Engineer: The target is a bacterial four helix bundle protein: MFKFENLKVYQKALVFADIVYRITNSWPKQEIYGLTNQFRRAAISIALNIAEGSSRTNKDFSHFLSLARGSCFECVAILMIAKNQKLITNNQYLDIYGKCLEMSKMLSSLRTKINGN

The starting design is a 93-residue minibinder: NKKLEKLKEKVKAKAKAKVKEYRNGDGDLFSVIDDLMVEILELLNEENVPVQKVFKKLMEKLDDFFFNLDDDYDDGDDIFDLDDLGIEKYFDQ

Computed backbone of the complex, before any changes:
Amino acid sequence: MFKFENLKVYQKALVFADIVYRITNSWPKQEIYGLTNQFRRAAISIALNIAEGSSRTNKDFSHFLSLARGSCFECVAILMIAKNQKLITNNQYLDIYGKCLEMSKMLSSLRTKINGN
Amino acid sequence: NKKLEKLKEKVKAKAKAKVKEYRNGDGDLFSVIDDLMVEILELLNEENVPVQKVFKKLMEKLDDFFFNLDDDYDDGDDIFDLDDLGIEKYFDQ
Repeated sequence: MFKFENLKVYQKALVFADIVYRITNSWPKQEIYGLTNQFRRAAISIALNIAEGSSRTNKDFSHFLSLARGSCFECVAILMIAKNQKLITNNQYLDIYGKCLEMSKMLSSLRTKINGN
Repeated sequence: NKKLEKLKEKVKAKAKAKVKEYRNGDGDLFSVIDDLMVEILELLNEENVPVQKVFKKLMEKLDDFFFNLDDDYDDGDDIFDLDDLGIEKYFDQ
């Protein structure tokens, strides 16, 4: 088992990516190469950056956690656009928004811990 | 442009409140930045700014602002603003 598999934020990022894939499966086909692709890529990048950084020095890990945090905000930006286009319900918006913010705060907390607080 | 100036004033007010929250110990640094980040994105989205094009630069500006805060903060000298974000082109004149 790789070290990053035990990180709670990594586990949440995997669940989050699955949620994004399921929700975007119902989106109109014209969004496949635009908003759907962008949302899925941003969601996957959260987990991938955590995993990539976990095998490196603490300095490098902190950098990759910052990239993962950026991907959380990318998801929020895309989520706002999706709501404007009526691609998601208000309940889906609030749920996904909360998950993004939770992960962002977990990533920031982990960055503080690995930098010696 | 009156809409843009109104938006800038709202952002300044929200940032000032978050600085106070941080300095009072009511939230850690990153939590305050993240909360302010999403609040600003919401305001930008309400004004039809394409938030997917600006969120990275906004995040950089917010991080820079909060990481450079002085313990002796003077409200007149350290004010967060939306200048140089490149959003002026989205507002009617």

Where do they meet?

Analyst: The binder's second and third helices lie against a helical face of the target, where Phe73, Ala77, Met80, Ile81 and Tyr97 form a largely hydrophobic patch near charged Arg69, Glu74 and Lys105. All structures and binding outcomes here are computed predictions, not experimental measurements.

Engineer: The first trial puts serine in place of Asp34 and asparagine in place of Asp35. Binder Asp34 touches target Arg69, Phe73 and Ser104, while Asp35 pairs with target Lys105. How does affinity compare with the template, our best design so far?

Analyst: Predicted affinity is far lower, and no reliable pose emerges. Removing the negative charges facing target Arg69 and Lys105 is a plausible cause.

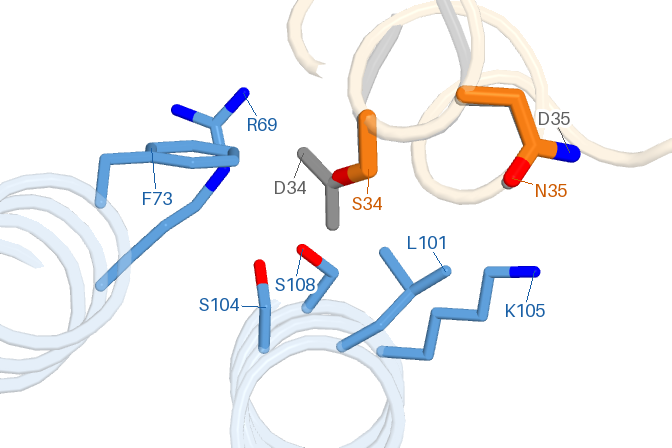
Serine and asparagine in place of Asp34 and Asp35, overlaid on the earlier pose, with old side chains gray, new ones orange, and target residues including Arg69 and Lys105 blue. These views use one predicted model apiece and draw its polar contacts as dashes; the text follows the consensus of the predictions, so the two can differ.

Engineer: What does leucine in place of Phe55 do? That third-helix ring rests against target Phe73, Glu74 and Ala77.

Analyst: It erodes predicted binding. Leucine keeps target Phe73 and Glu74 but misses Ala77, and binder Gln52 loses target Ile81, suggesting looser packing.

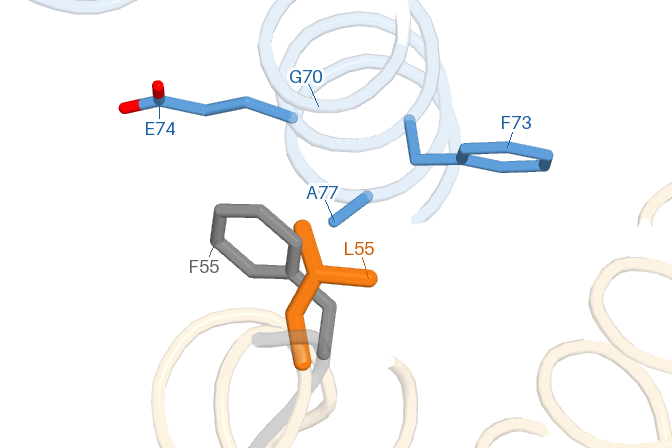
Leucine in place of Phe55, beside target Phe73, Glu74 and Ala77.

Engineer: Is aspartate in place of Phe30, with phenylalanine in place of Met37, bad news? Phe30 touches target Ser108 and Arg111, and Met37 touches target Phe73.

Analyst: Yes, modelled binding suffers greatly, with no dependable pose. The new charge or the bulkier ring could be responsible.

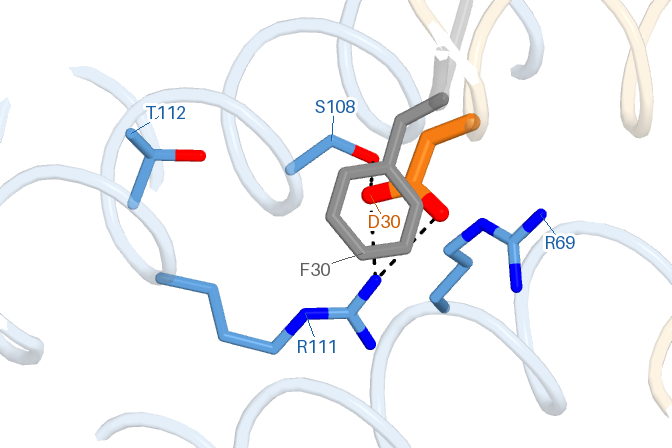
Aspartate in place of Phe30, near target Ser108 and Arg111.

Engineer: Imagine only methionine in place of Asp35, the salt-bridge partner of target Lys105. How does affinity compare?

Analyst: It is predicted to be lower. Methionine lies against target Leu101, which apparently does not repay the lost charge pair in this template.

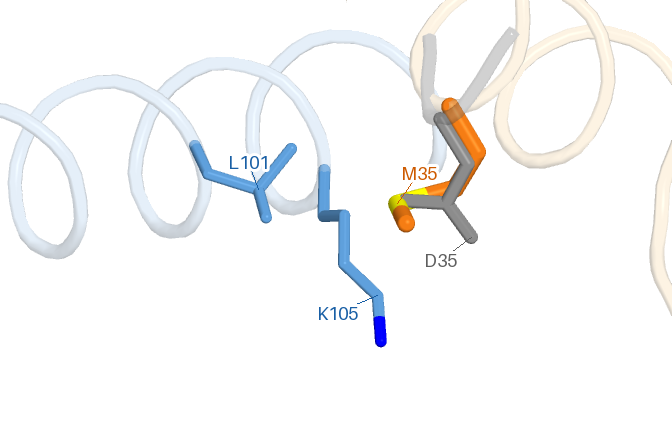
Methionine in place of Asp35, with target Leu101 and Lys105.

Engineer: What about aspartate in place of Glu42 and methionine in place of Gln52? Glu42 touches target Met80 and hydrogen-bonds to Tyr97, while Gln52 meets target Ile81.

Analyst: They leave computed binding about as is, so the template stays. Asp42 hydrogen-bonds to target Tyr93 and Tyr97 but leaves Met80, and Met52 covers target Ala77, Ile78 and Ile81. Gains and losses may cancel.

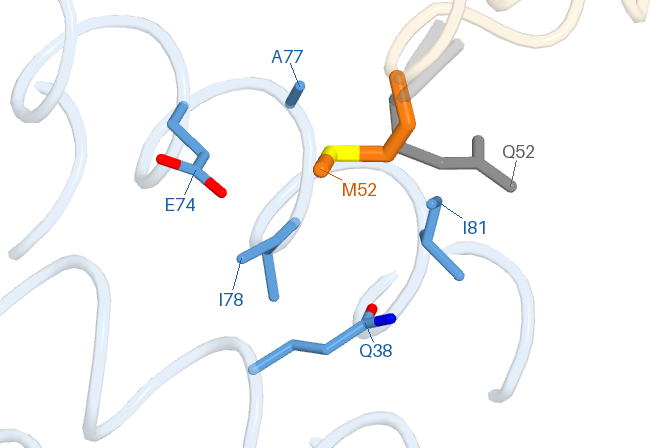
Methionine in place of Gln52, near target Ala77, Ile78 and Ile81.

Engineer: Does asparagine in place of Phe55, the ring against target Phe73, Glu74 and Ala77, hurt?

Analyst: Yes, predicted binding suffers badly, and the binder cannot be placed with confidence. A polar amide is probably costly to bury beside target Phe73.

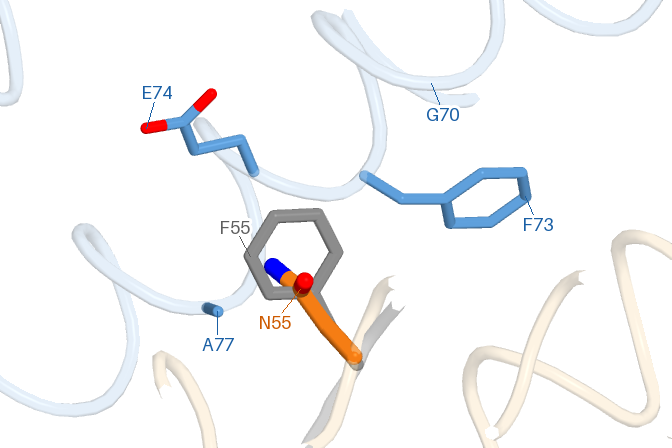
Asparagine in place of Phe55, beside target Phe73, Glu74 and Ala77.

Engineer: Picture serine in place of Phe30 and leucine in place of Val51. Phe30 meets target Ser108 and Arg111, and Val51 nestles among target Ala77, Met80 and Ile81. Where does affinity land?

Analyst: Below the template's, by prediction. Ser30 only grazes target Ser108, and Leu51 loses target Ile81. Binder Val38 and Met59 also leave target Phe73, and Glu42 loses its hydrogen bond to target Tyr97. Together the changes seem to shift the interface.

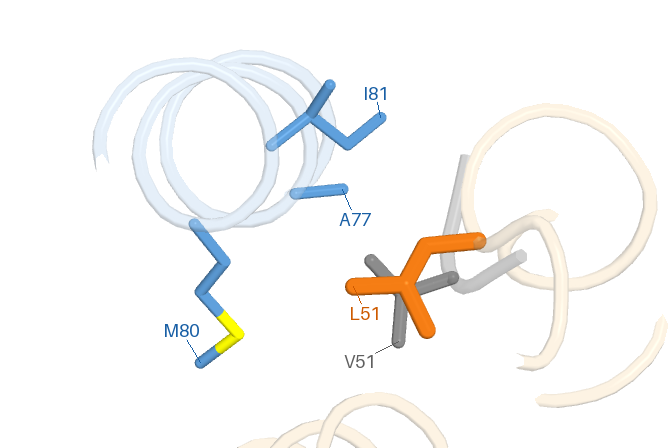
Leucine in place of Val51, with target Ala77, Met80 and Ile81.

Engineer: How do asparagine in place of Val38 and alanine in place of Glu42 affect binding? Val38 touches target Phe73 and Tyr97, and Glu42 touches target Met80 and Tyr97.

Analyst: They erode predicted binding severely, leaving no trustworthy pose. An amide may suit those aromatic rings poorly, but shortening residue 42 could contribute too.

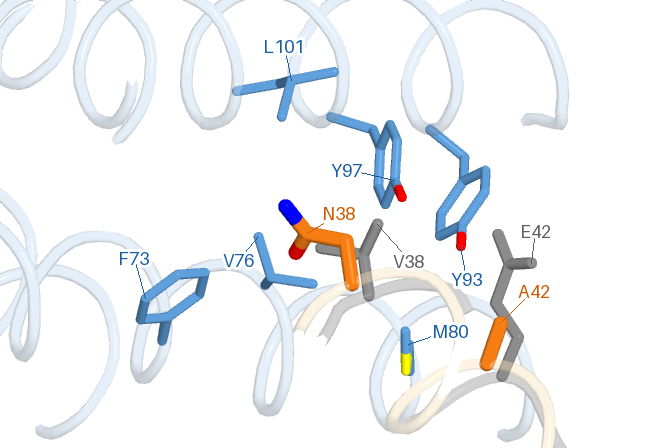
Asparagine and alanine in place of Val38 and Glu42, near target Phe73, Met80 and Tyr97.

Engineer: Is asparagine in place of Asp34 harmful by itself? The aspartate forms a salt bridge with target Arg69, touches Phe73 and hydrogen-bonds to Ser104.

Analyst: Yes, computed binding falls sharply, without a convincing pose. Asparagine is nearly the same size but neutral, so the charge facing target Arg69 probably matters.

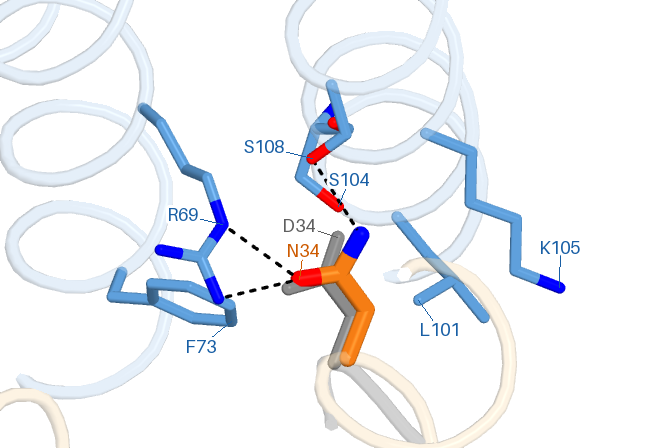
Asparagine in place of Asp34, with target Arg69, Phe73 and Ser104.

Engineer: Suppose the only change is histidine in place of Phe30, which lies against target Ser108 and Arg111. How does affinity compare?

Analyst: Predicted affinity is higher, and this becomes the template. Histidine keeps target Ser108, gives up Arg111 and hydrogen-bonds to Thr112. A ring with polar nitrogens seems to suit these hydroxyl-bearing neighbours.

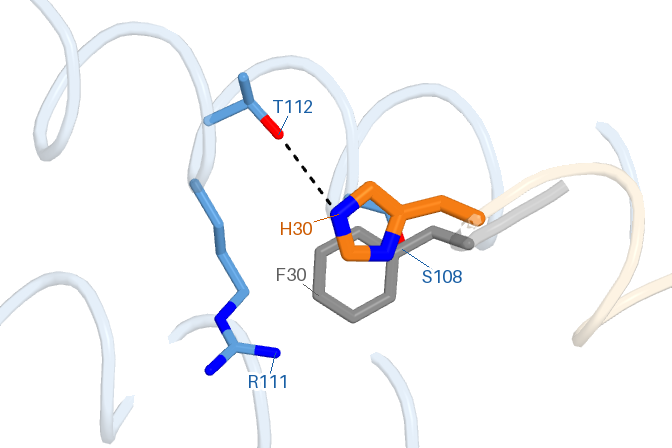
Histidine in place of Phe30, near target Ser108, Arg111 and Thr112.

Engineer: What is the effect of arginine in place of Phe55, which now touches target Phe73 and Glu74?

Analyst: It weakens modelled binding. Arginine forms a salt bridge with target Glu74 and hydrogen-bonds to the Gly70 backbone, while binder Gln52 moves from target Ile81 to Ala77. These polar gains may not offset losing contact with target Phe73.

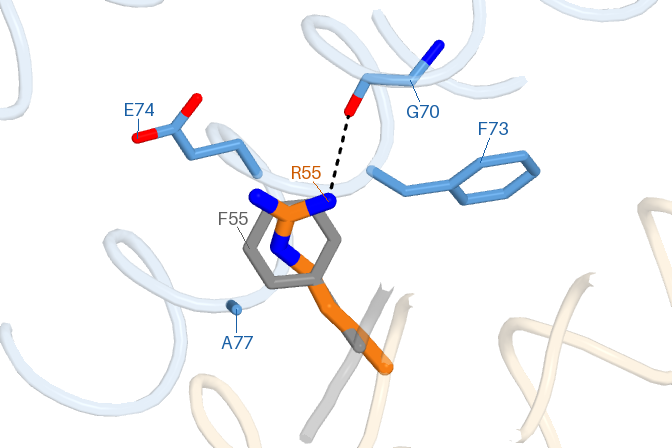
Arginine in place of Phe55, beside target Gly70, Phe73 and Glu74.

Engineer: Is isoleucine in place of Met37, with histidine in place of Gln52, bad news? The old residues touch target Phe73 and Ile81, respectively.

Analyst: No, predicted binding rises, and both join the template. Each keeps the same partner, so the contacts do not explain the gain, and neither change can be credited alone.

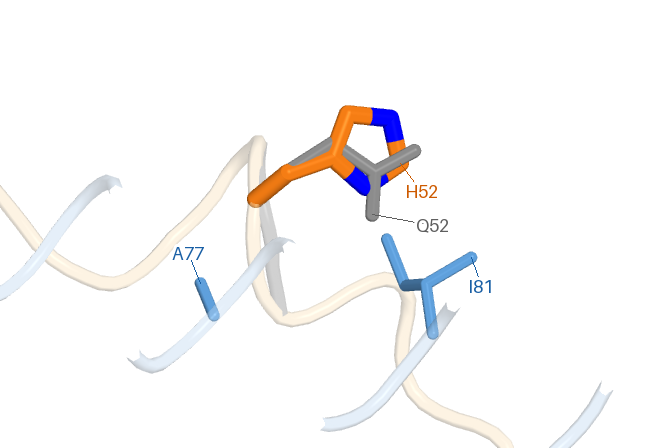
Histidine in place of Gln52, with target Ala77 and Ile81.

Engineer: Imagine phenylalanine in place of Asn45 and arginine in place of Lys56. Asn45 touches target Met80 and hydrogen-bonds to Asn84, while Lys56 has no lasting partner. How does affinity fare?

Analyst: It is predicted to be far lower. Phe45 meets target Met80, Ile81 and Asn84, and Arg56 touches target Gly70 and pairs with Glu74. The lost hydrogen bond may matter, but the contacts hardly explain so large a drop.

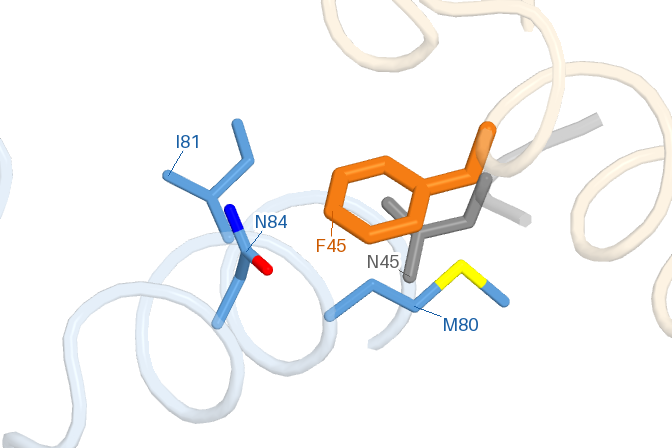
Phenylalanine in place of Asn45, near target Met80, Ile81 and Asn84.

Engineer: What does glutamine in place of Glu42 do? The glutamate rests on target Met80 and Tyr97, hydrogen-bonding to the latter.

Analyst: It leaves expected binding roughly unchanged, and the template keeps glutamate. Glutamine makes the same contacts, suggesting that charge is dispensable here.

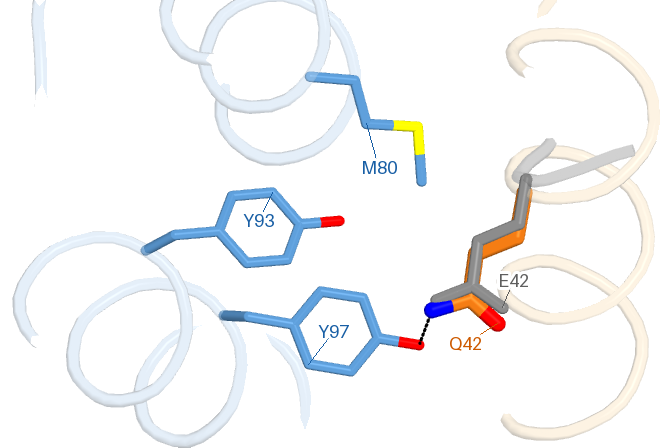
Glutamine in place of Glu42, with target Met80, Tyr93 and Tyr97.

Engineer: Do arginine in place of Asp34 and leucine in place of Val51 hurt? Asp34 now contacts target Arg69, Phe73, Ser104 and Lys105, and Val51 contacts target Ala77, Met80 and Ile81.

Analyst: Yes, predicted binding suffers heavily, and no credible pose remains. Target Arg69 and Lys105 probably repel the arginine, though the leucine may add to the loss.

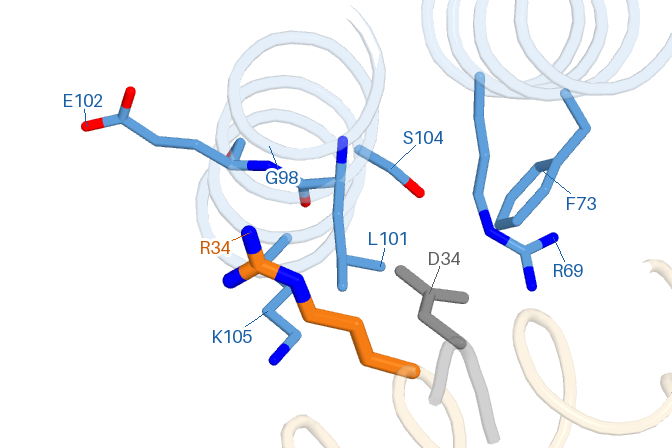
Arginine in place of Asp34, overlaid on the earlier pose near target Arg69, Phe73 and Lys105.

Engineer: Consider lysine in place of Glu9 and alanine in place of Phe55. Glu9, on the first helix, has no stable target contact, while Phe55 touches target Phe73, Glu74 and Ala77. How does affinity compare?

Analyst: Computed affinity is higher, and both enter the template. Lys9 has no stable contact either, and Ala55 touches only target Phe73. Binder His52 gains a hydrogen bond to target Gln38 and contact with Ile78, and binder Lys56 reaches target Gly70. Meanwhile, binder Ser31 and Asp35 leave target Lys105, and Glu42 loses its hydrogen bond to target Tyr97.

A tiny nonpolar side chain may let the helix settle differently, as leucine, asparagine and arginine might not. However, those appear in earlier templates, and alanine's effect is not separated from lysine's.

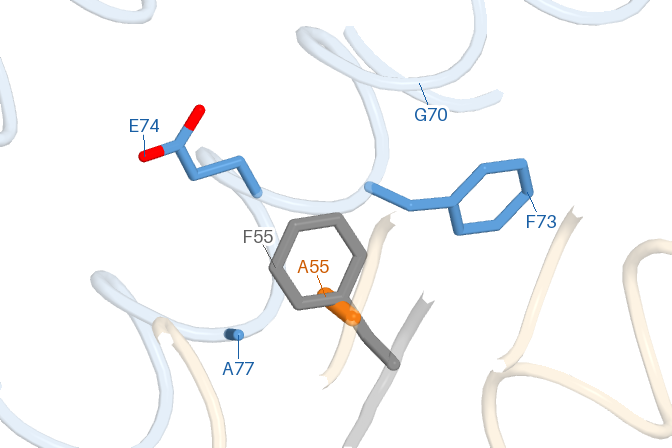
Alanine in place of Phe55, beside target Gly70, Phe73, Glu74 and Ala77.

Engineer: How do aspartate in place of Glu42 and glutamate in place of Asp63 alter binding? Glu42 touches target Met80, and Asp63 pairs with target Arg69.

Analyst: They erode predicted binding. Asp42 scarcely reaches target Met80, while Glu63 forms salt bridges with target Arg69 and Arg111. Aspartate at 42 is tolerated in the earlier pairing with Met52, so the cause may be Glu63 or the altered surroundings.

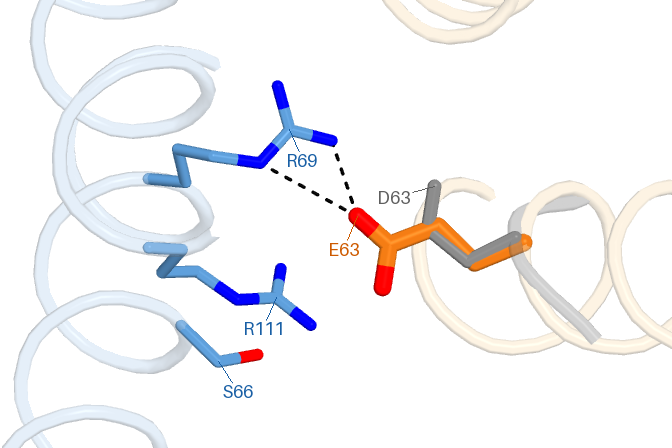
Glutamate in place of Asp63, near target Ser66, Arg69 and Arg111.

Engineer: Which design comes out best overall?

Analyst: The one carrying Lys9, His30, Ile37, His52 and Ala55. It is predicted to bind far better than the start, with a confidently modelled interface. Its sequence is: NKKLEKLKKKVKAKAKAKVKEYRNGDGDLHSVIDDLIVEILELLNEENVPVHKVAKKLMEKLDDFFFNLDDDYDDGDDIFDLDDLGIEKYFDQ

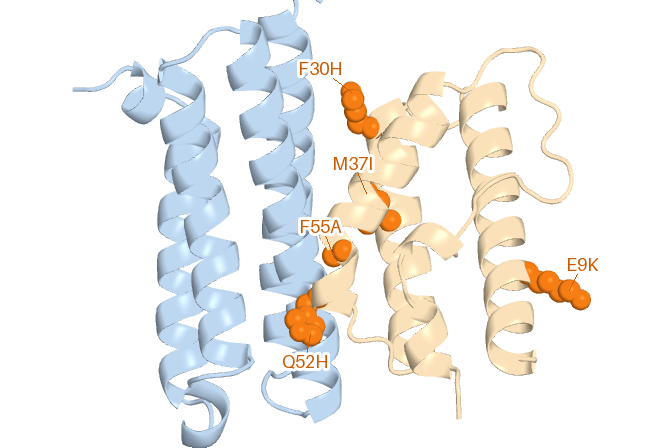
The whole final complex, with the target pale blue, the binder pale orange and side chains that differ from the start as orange spheres.

Engineer: What does this target want from a binder?

Analyst: The predictions favor negative charge facing target Arg69, supplied by binder Asp34 and Asp63, with the clearest evidence for Asp34. They also favor a nonpolar centre: binder Ile37, Val38, Ala55 and Met59 surround target Phe73, Leu41 covers target Met80, and Val51 meets target Ala77 and Ile81.

Around that centre, they favor polar side chains that can also pack. Binder His30 rests on target Ser108, though its hydrogen bond to Thr112 is absent from the final model. Binder Asn45 and His52 hydrogen-bond to target Asn84 and Gln38, respectively, and binder Lys56 pairs with target Glu74. Binder position 42 accepts glutamate or glutamine against target Met80.

The predictions argue against neutralizing Asp34, against methionine at binder position 35, and against leucine, asparagine or arginine at 55. Aspartate or serine at 30, arginine at 34, asparagine at 38, phenylalanine at 45 and leucine at 51 also deserve caution, though each appears only alongside another change.